Biochemist: Which surface does this 86-residue minibinder cover on holo-[acyl-carrier-protein] synthase from Sphingobacteriaceae?

The target is: MMKNDILNIPDGLIIQGHTHVGNDLVFIPDFQKSLTEDFKRKVYTSNELAYCERFDDSIIRYASTWAAKEAVYKALKQFDPSAISWKKIEISREKIAGKPAAIIHGQKLNYTISLSISHDGEYAWAIALLMPGI

The starting binder is: SNEALRELRGLLEKLRSLVENNASPEEIEAVLAEIMAVIKRYGVSLKEARRFVGDVLEVINLIEDEEKRRIVANFIVKVKELYQGQ

Structure prediction before any mutation:
């Protein structure tokens, strides 16, 4: 039976990363003015475009997707200052249990990402948790 | 309401003090539960909740212990979930 071996763990086994939180609020009427075809082409993946365009109120979906990308970006930049394009932060819906997910392409990050997206009135609000893996 | 915001401000300062004094995870969870009860009782607006979450994020920056950080971070997500859309 192993007992209190934690105190004798070599320094290299101490968890290095911290949980980081990103928070973003989008005012939909102002966002709508920015949502040009050029913006859509630069920011959203083809999967995100297809998802957002399935809805009559697609502006709300675009805004909430943007809020989610921003929330993930803000959390990521607390520990990784490298440049990243918006398409590399992909927001995926159609998930088991119906929760949205974030995928960061082109990087191998040892973080689990928890994402919450909503809208209320004229605002879209997203919170992202980047939690270190083992 | 102004009463809700005053209560939240007081509880936020209590949370900050607990964090600065290296309080236990259990003490931190207890204050967070009080905060949640105030938010639910008064029906705090989305804009007010988002502002409050911003204030809690400043408290997270004072926490080095990962268990405590996760407790506070998960609380922020729980607050956000009160404002899930249809």
């Amino acid at each position: 039976m192993m007992k209190n071996d934690i105190l004798n763990i070599p320094d290299g086994l101490i968890i290095q990363g911290h949980t980081h939180v990103g928070n973003d609020l989008v005012f939909i009427p102002d966002f709508q003015k920015s949502l040009t075809e050029d913006f859509k082409r630069k920011v959203y993946t083809s999967n995100e475009l297809a998802y957002c365009e399935r809805f009559d109120d697609s502006i709300i979906r675009y805004a909430s997707t943007w809020a989610a990308k921003e929330a993930v970006y803000k959390a990521l930049k607390q520990f990784d200052p490298s440049a990243i394009s918006w398409k590399k932060i992909e927001i995926s819906r159609e998930k088991i249990a119906g929760k949205p997910a974030a995928i960061i392409h082109g990087q191998k990050l040892n973080y689990t990402i928890s994402l919450s997206i909503s809208h209320d009135g004229e605002y879209a609000w997203a919170i992202a948790l980047l939690m270190p893996g083992i | 309401s102004n009463e809700a915001l005053r209560e939240l401000r007081g509880l936020l300062e209590k949370l900050r003090s607990l964090v600065e004094n290296n309080a236990s995870p259990e003490e931190i969870e207890a204050v967070l539960a009080e905060i949640m009860a105030v938010i639910k009782r008064y029906g705090v607006s989305l804009k007010e909740a988002r502002r409050f979450v911003g204030d809690v994020l400043e408290v997270i920056n004072l926490i080095e212990d990962e268990e405590k950080r996760r407790i506070v971070a998960n609380f922020i997500v729980k607050v956000k979930e009160l404002y899930q859309g249809q």

Structural biologist: Mostly a face of beta strands and an adjoining loop, covered by the binder's third and fourth helices. All structures and binding outcomes here are computed predictions, not measurements.

Biochemist: Take binder arginine 69 to glutamine, in helix 4. The arginine lies against target His18 and hydrogen-bonds to the Thr19 backbone. Is this design stronger or weaker than the start, our baseline?

Structural biologist: Far weaker, by prediction, so it is dropped. No reliable bound arrangement emerges; perhaps the shorter glutamine cannot reach that backbone.

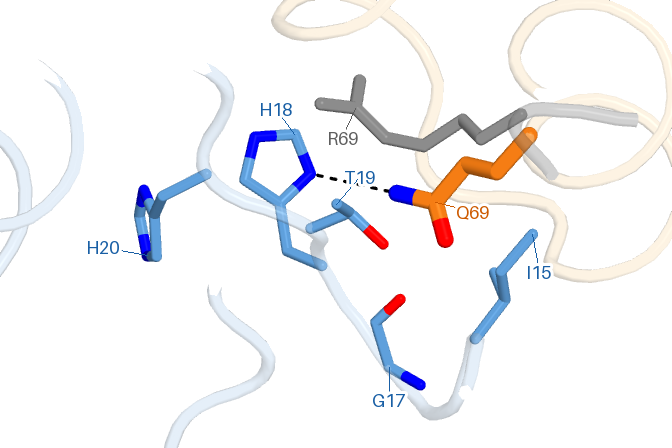
Binder arginine 69 to glutamine near target His18 and Thr19, with the old side chain gray, the new one orange and target residues blue. The close-ups each come from a single predicted structure, whose polar contacts are dashed; the text counts only contacts that most of the models share.

Biochemist: Next are leucine 46 to valine and leucine 57 to valine, in helix 3. Leu46 touches target Asp120 and Trp125, and Leu57 touches target Val21 and Asn23. If I only pay for improvements, does this qualify?

Structural biologist: It qualifies; predicted binding goes up, making this the baseline. Val46 keeps target Trp125 and Val57 keeps target Val21. Smaller side chains may let the helix settle differently, though neither mutation can take the credit alone.

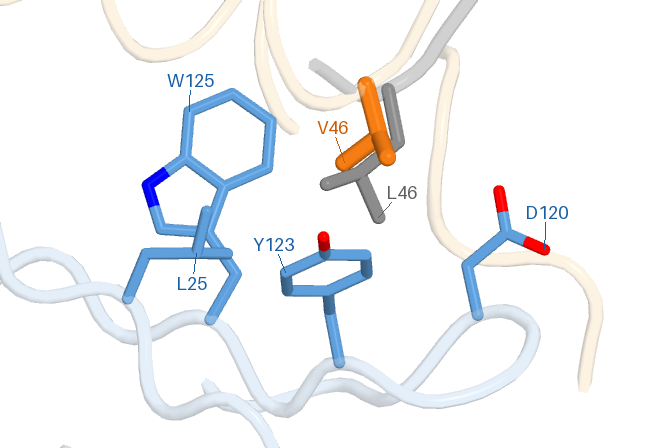
Binder leucine 46 to valine near target Asp120 and Trp125.

Biochemist: On this baseline, binder Arg69 still meets target His18 and Thr19. Does arginine 69 to glutamine lose affinity here?

Structural biologist: Yes, much of the predicted affinity is lost, and again the binder has no dependable placement. Arg69 stays, plausibly as an anchor on the target loop.

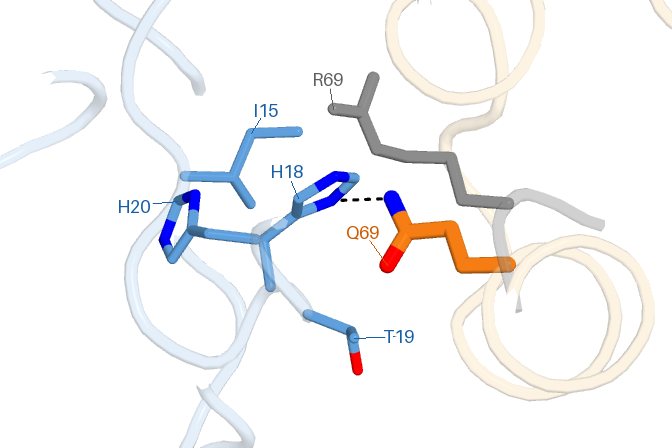
Binder arginine 69 to glutamine beside target His18, Thr19 and His20.

Biochemist: Binder Val46 rests on target Trp125. Should valine 46 to glutamate bind worse than the baseline?

Structural biologist: No, it is expected to bind better, and it carries forward. Glu46 sits near the like charge of target Asp120, which hardly explains a gain. The benefit may be indirect, since binder Arg50 now forms a salt bridge with that aspartate.

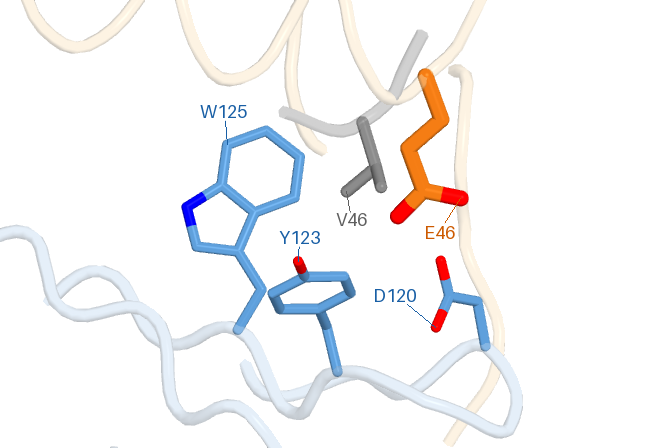
Binder valine 46 to glutamate near target Asp120, Tyr123 and Trp125.

Biochemist: Binder Lys80, in helix 4, hydrogen-bonds to target Ser116 and Ser118 and lies along Trp125, Ala126 and Ile127. Does lysine 80 to asparagine bind less well?

Structural biologist: Yes, far less well in the prediction, so the baseline stands. Without a trustworthy complex, contacts cannot explain why asparagine fares poorly in this background.

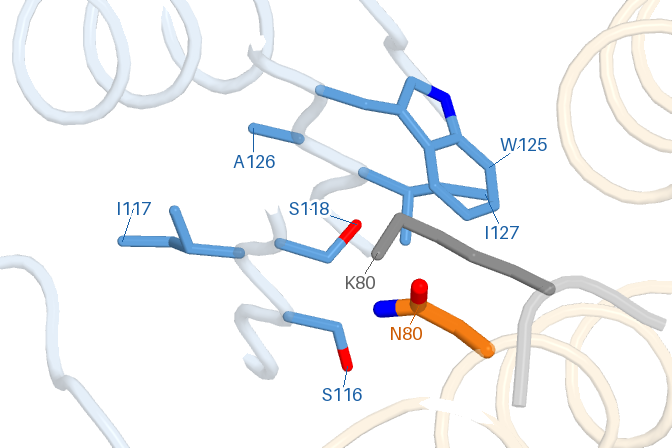
Binder lysine 80 to asparagine near target Ser116, Ser118 and Trp125.

Biochemist: Besides its salt bridge, binder Arg50 in helix 3 touches target Leu25, Tyr123 and Trp125. Is binding gained or reduced with arginine 50 to alanine?

Structural biologist: Gained, as modelled, giving a new baseline. Ala50 keeps target Leu25 and Trp125, and its backbone hydrogen-bonds to target Asn23. Binder Glu46 and Lys47 gain hydrogen bonds to target Ser118 and Tyr123, respectively. Removing bulk probably lets the helix fit more snugly.

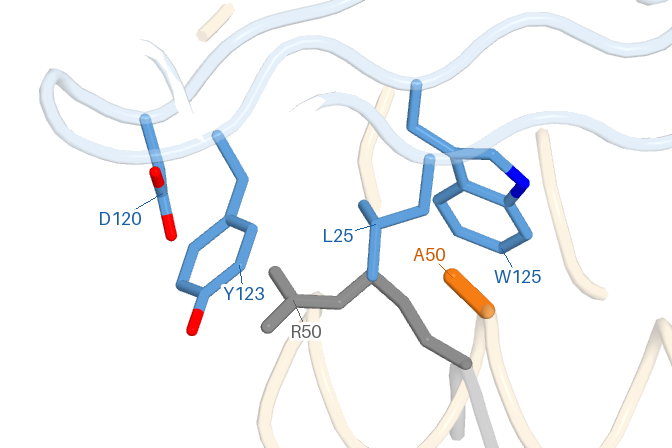
Binder arginine 50 to alanine near target Leu25, Tyr123 and Trp125.

Biochemist: Now glutamate 46 to isoleucine with tyrosine 83 to isoleucine, in helix 4. Both old residues touch target Trp125, and the glutamate has that serine bond. Stronger or weaker?

Structural biologist: Neither; it is predicted about on par, so the baseline stays. Both isoleucines touch target Trp125, and Ile46 also meets target Asp120 and Tyr123. Added packing may offset lost hydrogen bonds.

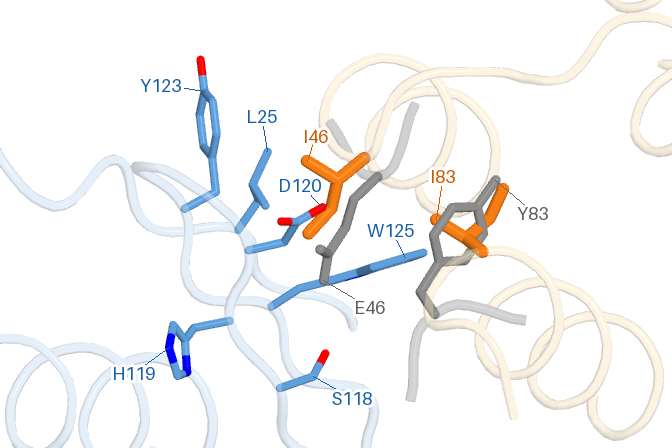
Binder glutamate 46 to isoleucine and tyrosine 83 to isoleucine near target Asp120, Tyr123 and Trp125.

Biochemist: Binder Lys80 still bonds to target Ser116 and Ser118. Does lysine 80 to methionine qualify as an improvement?

Structural biologist: It doesn't; computed binding is flat, and it is set aside. Methionine loses those bonds but nestles against target Ser116 through Ser118 and Trp125 through Ile127. A positive charge seems unnecessary here.

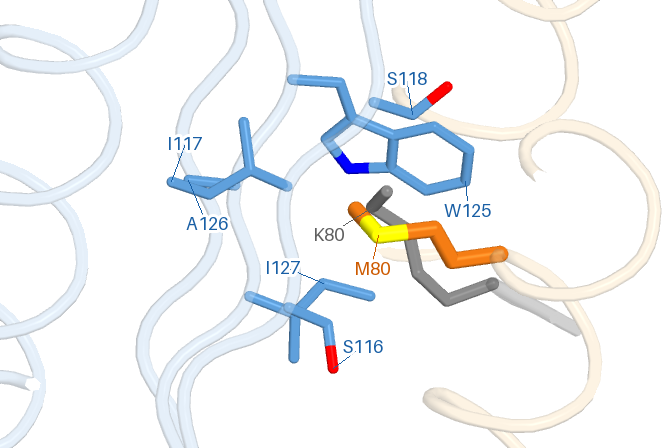
Binder lysine 80 to methionine near target Ser116, Ser118 and Ile127.

Biochemist: Binder Glu66, in helix 4, touches target His18 and hydrogen-bonds to Thr19. Does glutamate 66 to alanine, with lysine 80 to arginine at the serine pair, lose affinity?

Structural biologist: Yes, predicted affinity falls sharply, and neither is kept. Ala66 only grazes target His18, while Arg80 retains bonds to both serines. Lost loop contacts, arginine's bulk or both could be responsible.

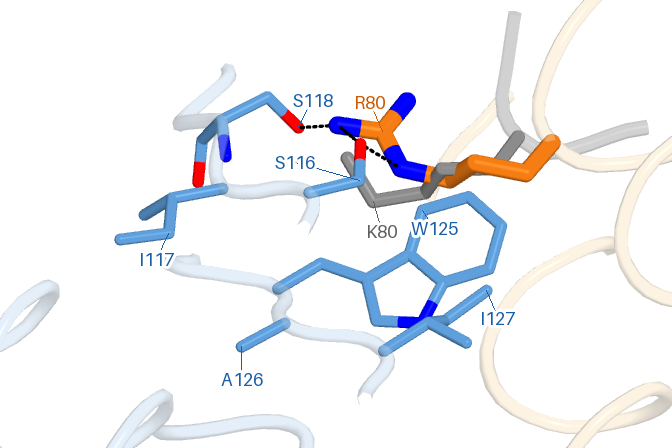
Binder lysine 80 to arginine near target Ser116, Ser118 and Trp125.

Biochemist: Consider valine 53 to isoleucine, glutamate 64 to arginine and glutamate 66 to aspartate. Val53, in helix 3, touches target Asn23 and Trp125; Glu64, in a binder loop, brushes target His18; Glu66 holds target Thr19. Should this bind worse?

Structural biologist: Yes, it is predicted far worse than the baseline, which stands. Ile53 loses target Asn23, Arg64 remains peripheral, and Asp66 bonds to target Thr19 only at its backbone. These modest changes don't clearly explain so large a drop.

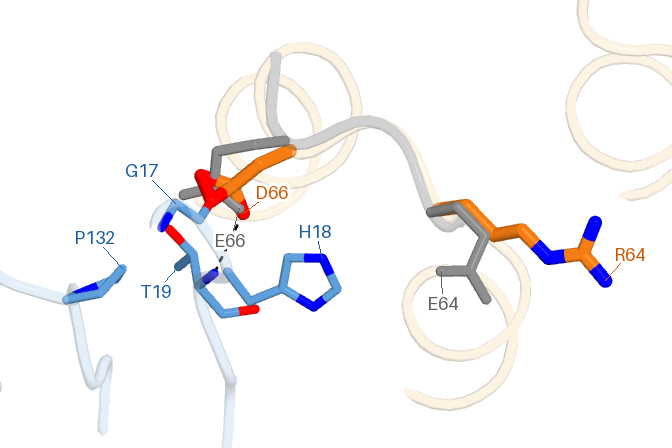
Binder glutamate 66 to aspartate and glutamate 64 to arginine near target His18 and Thr19.

Biochemist: What about glutamate 46 to leucine, lysine 78 to serine and lysine 80 to asparagine? Glu46 and Lys80 both meet target Ser118 and Trp125, while Lys78, in helix 4, has no lasting contact. Does it bind less well?

Structural biologist: No, it is modelled to bind better and becomes the baseline. Leu46 fits against target Ser118, His119, Asp120 and Trp125, perhaps relieving charge repulsion. Ser78 stays out of contact. Asn80 hydrogen-bonds to both target serines and the Trp125 backbone. That same asparagine fared badly earlier, so its effect apparently depends on its surroundings.

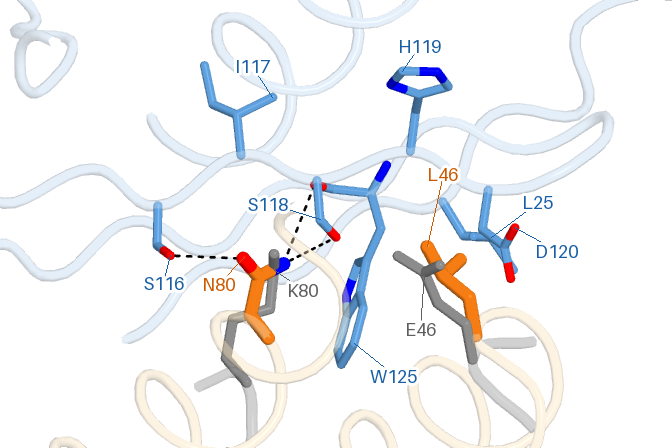
Binder lysine 80 to asparagine and glutamate 46 to leucine near target Ser116, Ser118, Asp120 and Trp125.

Biochemist: Then glutamate 66 to glycine, arginine 70 to isoleucine and asparagine 80 to tyrosine, all in helix 4. The old residues meet target Thr19, Met131 and the serine pair, respectively. Gained or reduced?

Structural biologist: Predicted binding is greatly reduced, so none is kept. Gly66 leaves the target, Ile70 only skims target Thr19, and Tyr80 bonds to the backbone of target Ile117 and Ser118. Glycine may loosen the helix, or tyrosine may shift it; their effects aren't separated.

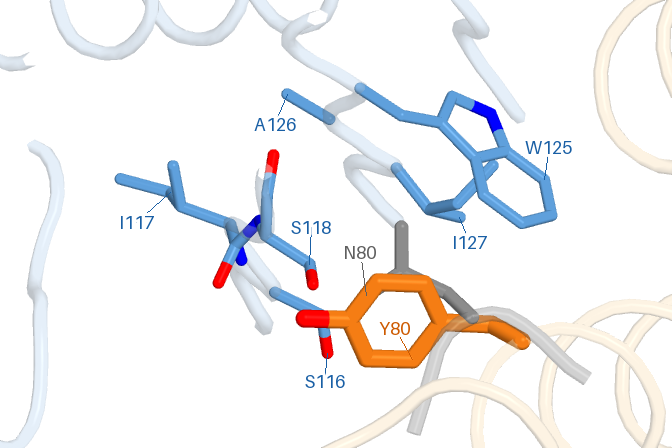
Binder asparagine 80 to tyrosine near target Ile117, Ser118 and Trp125.

Biochemist: Binder Glu66 still engages target His18 and Thr19. Does glutamate 66 to lysine, alone, lose affinity?

Structural biologist: No, predicted affinity is preserved, and the baseline stays. Lys66 gives up those contacts and just brushes target Gly17. The glutamate's hydrogen bonds therefore look dispensable, and their loss alone is unlikely to explain the earlier drops.

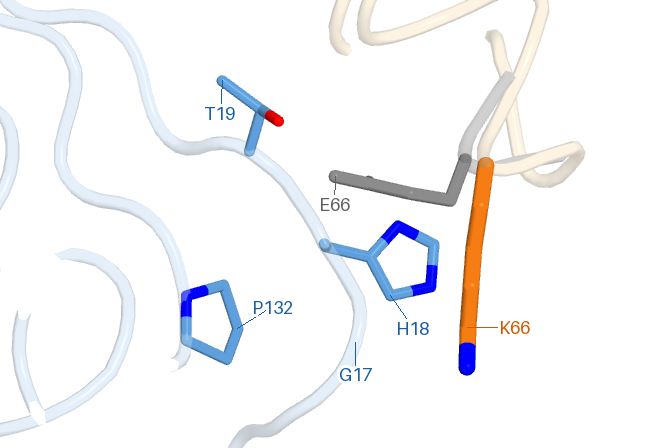
Binder glutamate 66 to lysine near target Gly17, His18 and Thr19.

Biochemist: In helix 3, take leucine 46 to asparagine, lysine 47 to tryptophan and alanine 49 to tryptophan. Leu46 and Ala49 touch target Trp125, and Lys47 bonds to target Tyr123. Should this bind worse?

Structural biologist: Yes, it is expected to be far worse and is dropped. Asn46 keeps target Asp120 and Trp125, Trp47 touches target Tyr123 without the bond, and Trp49 scarcely reaches target Trp125. Binder Val53 and Val79 lose that ring too, suggesting disrupted packing around it.

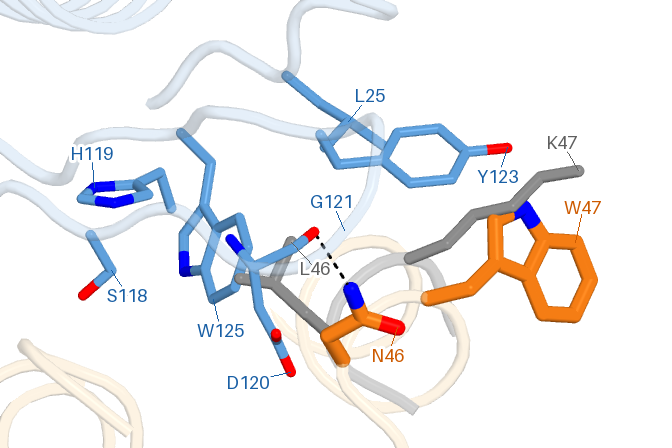
Binder leucine 46 to asparagine and lysine 47 to tryptophan near target Asp120, Tyr123 and Trp125.

Biochemist: Binder Arg51, in helix 3, makes no consistent target contact. Does arginine 51 to leucine bind less well?

Structural biologist: No, just as well by prediction, leaving the baseline in place. Leucine doesn't engage the target either, which probably explains it.

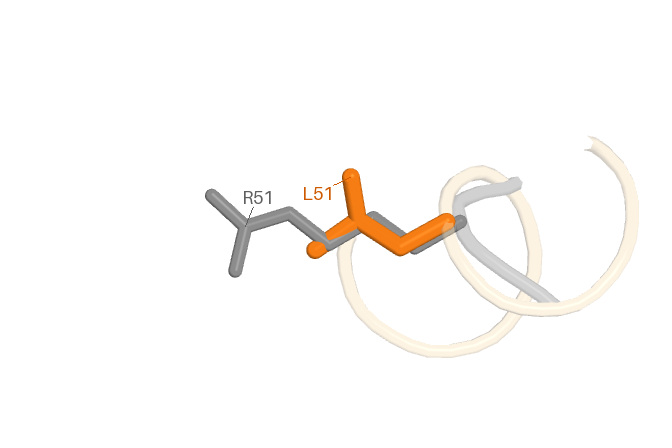
Binder arginine 51 to leucine, with no target residue near enough to show.

Biochemist: Binder Arg70 rests on target Met131, and binder Tyr83 on target Trp125. Is binding gained or reduced with arginine 70 to histidine and tyrosine 83 to glutamine?

Structural biologist: Neither; computed binding is essentially unchanged, so the baseline stays. His70 lightly touches target Thr19 and Met131, and Gln83 keeps target Trp125. Neither original side chain seems essential.

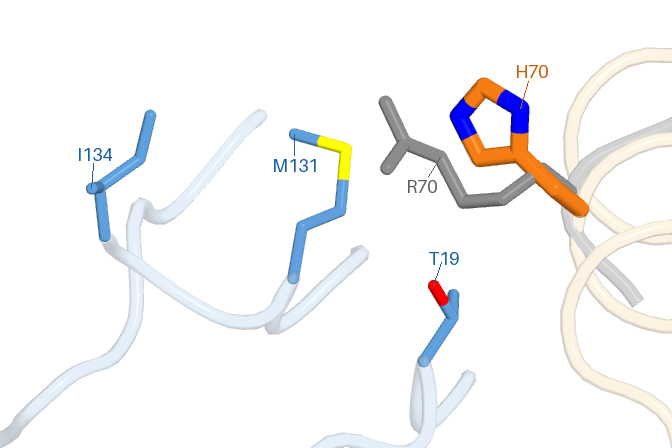
Binder arginine 70 to histidine near target Thr19 and Met131.

Biochemist: Which design is best overall?

Structural biologist: The one carrying arginine 50 to alanine, leucine 57 to valine, lysine 78 to serine and lysine 80 to asparagine, with leucine back at 46. It is predicted to bind far better than the start, with a confidently modelled interface.

Its sequence is: SNEALRELRGLLEKLRSLVENNASPEEIEAVLAEIMAVIKRYGVSLKEAARFVGDVVEVINLIEDEEKRRIVANFIVSVNELYQGQ

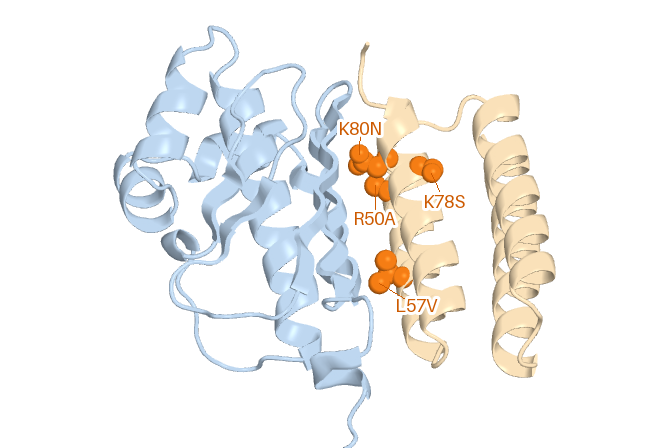
The whole final complex, with the target pale blue, the binder pale orange and side chains that differ from the start as orange spheres.

Biochemist: So what does this target want from a binder?

Structural biologist: The predictions favor compact nonpolar packing around target Trp125, from binder Leu46, Ala49, Ala50, Val53 and Val79, although position 46 also accepts glutamate. Alanine beats arginine at 50. Binder Val57 and Ile60 cover target Val21, while binder Ala73, Ile76 and Val77 cover target Ile127 and Leu129.

They also favor binder Arg69 at the target's His18 and Thr19 loop. Binder position 80 can meet target Ser116 and Ser118 through methionine's packing or through hydrogen bonds from lysine or, in a suitable background, asparagine. Binder positions 51, 66, 70 and 83 each tolerate some change.

They disfavor glutamine at 69, paired tryptophans at 47 and 49 alongside asparagine at 46, and the combinations here that alter 66 together with other interface positions.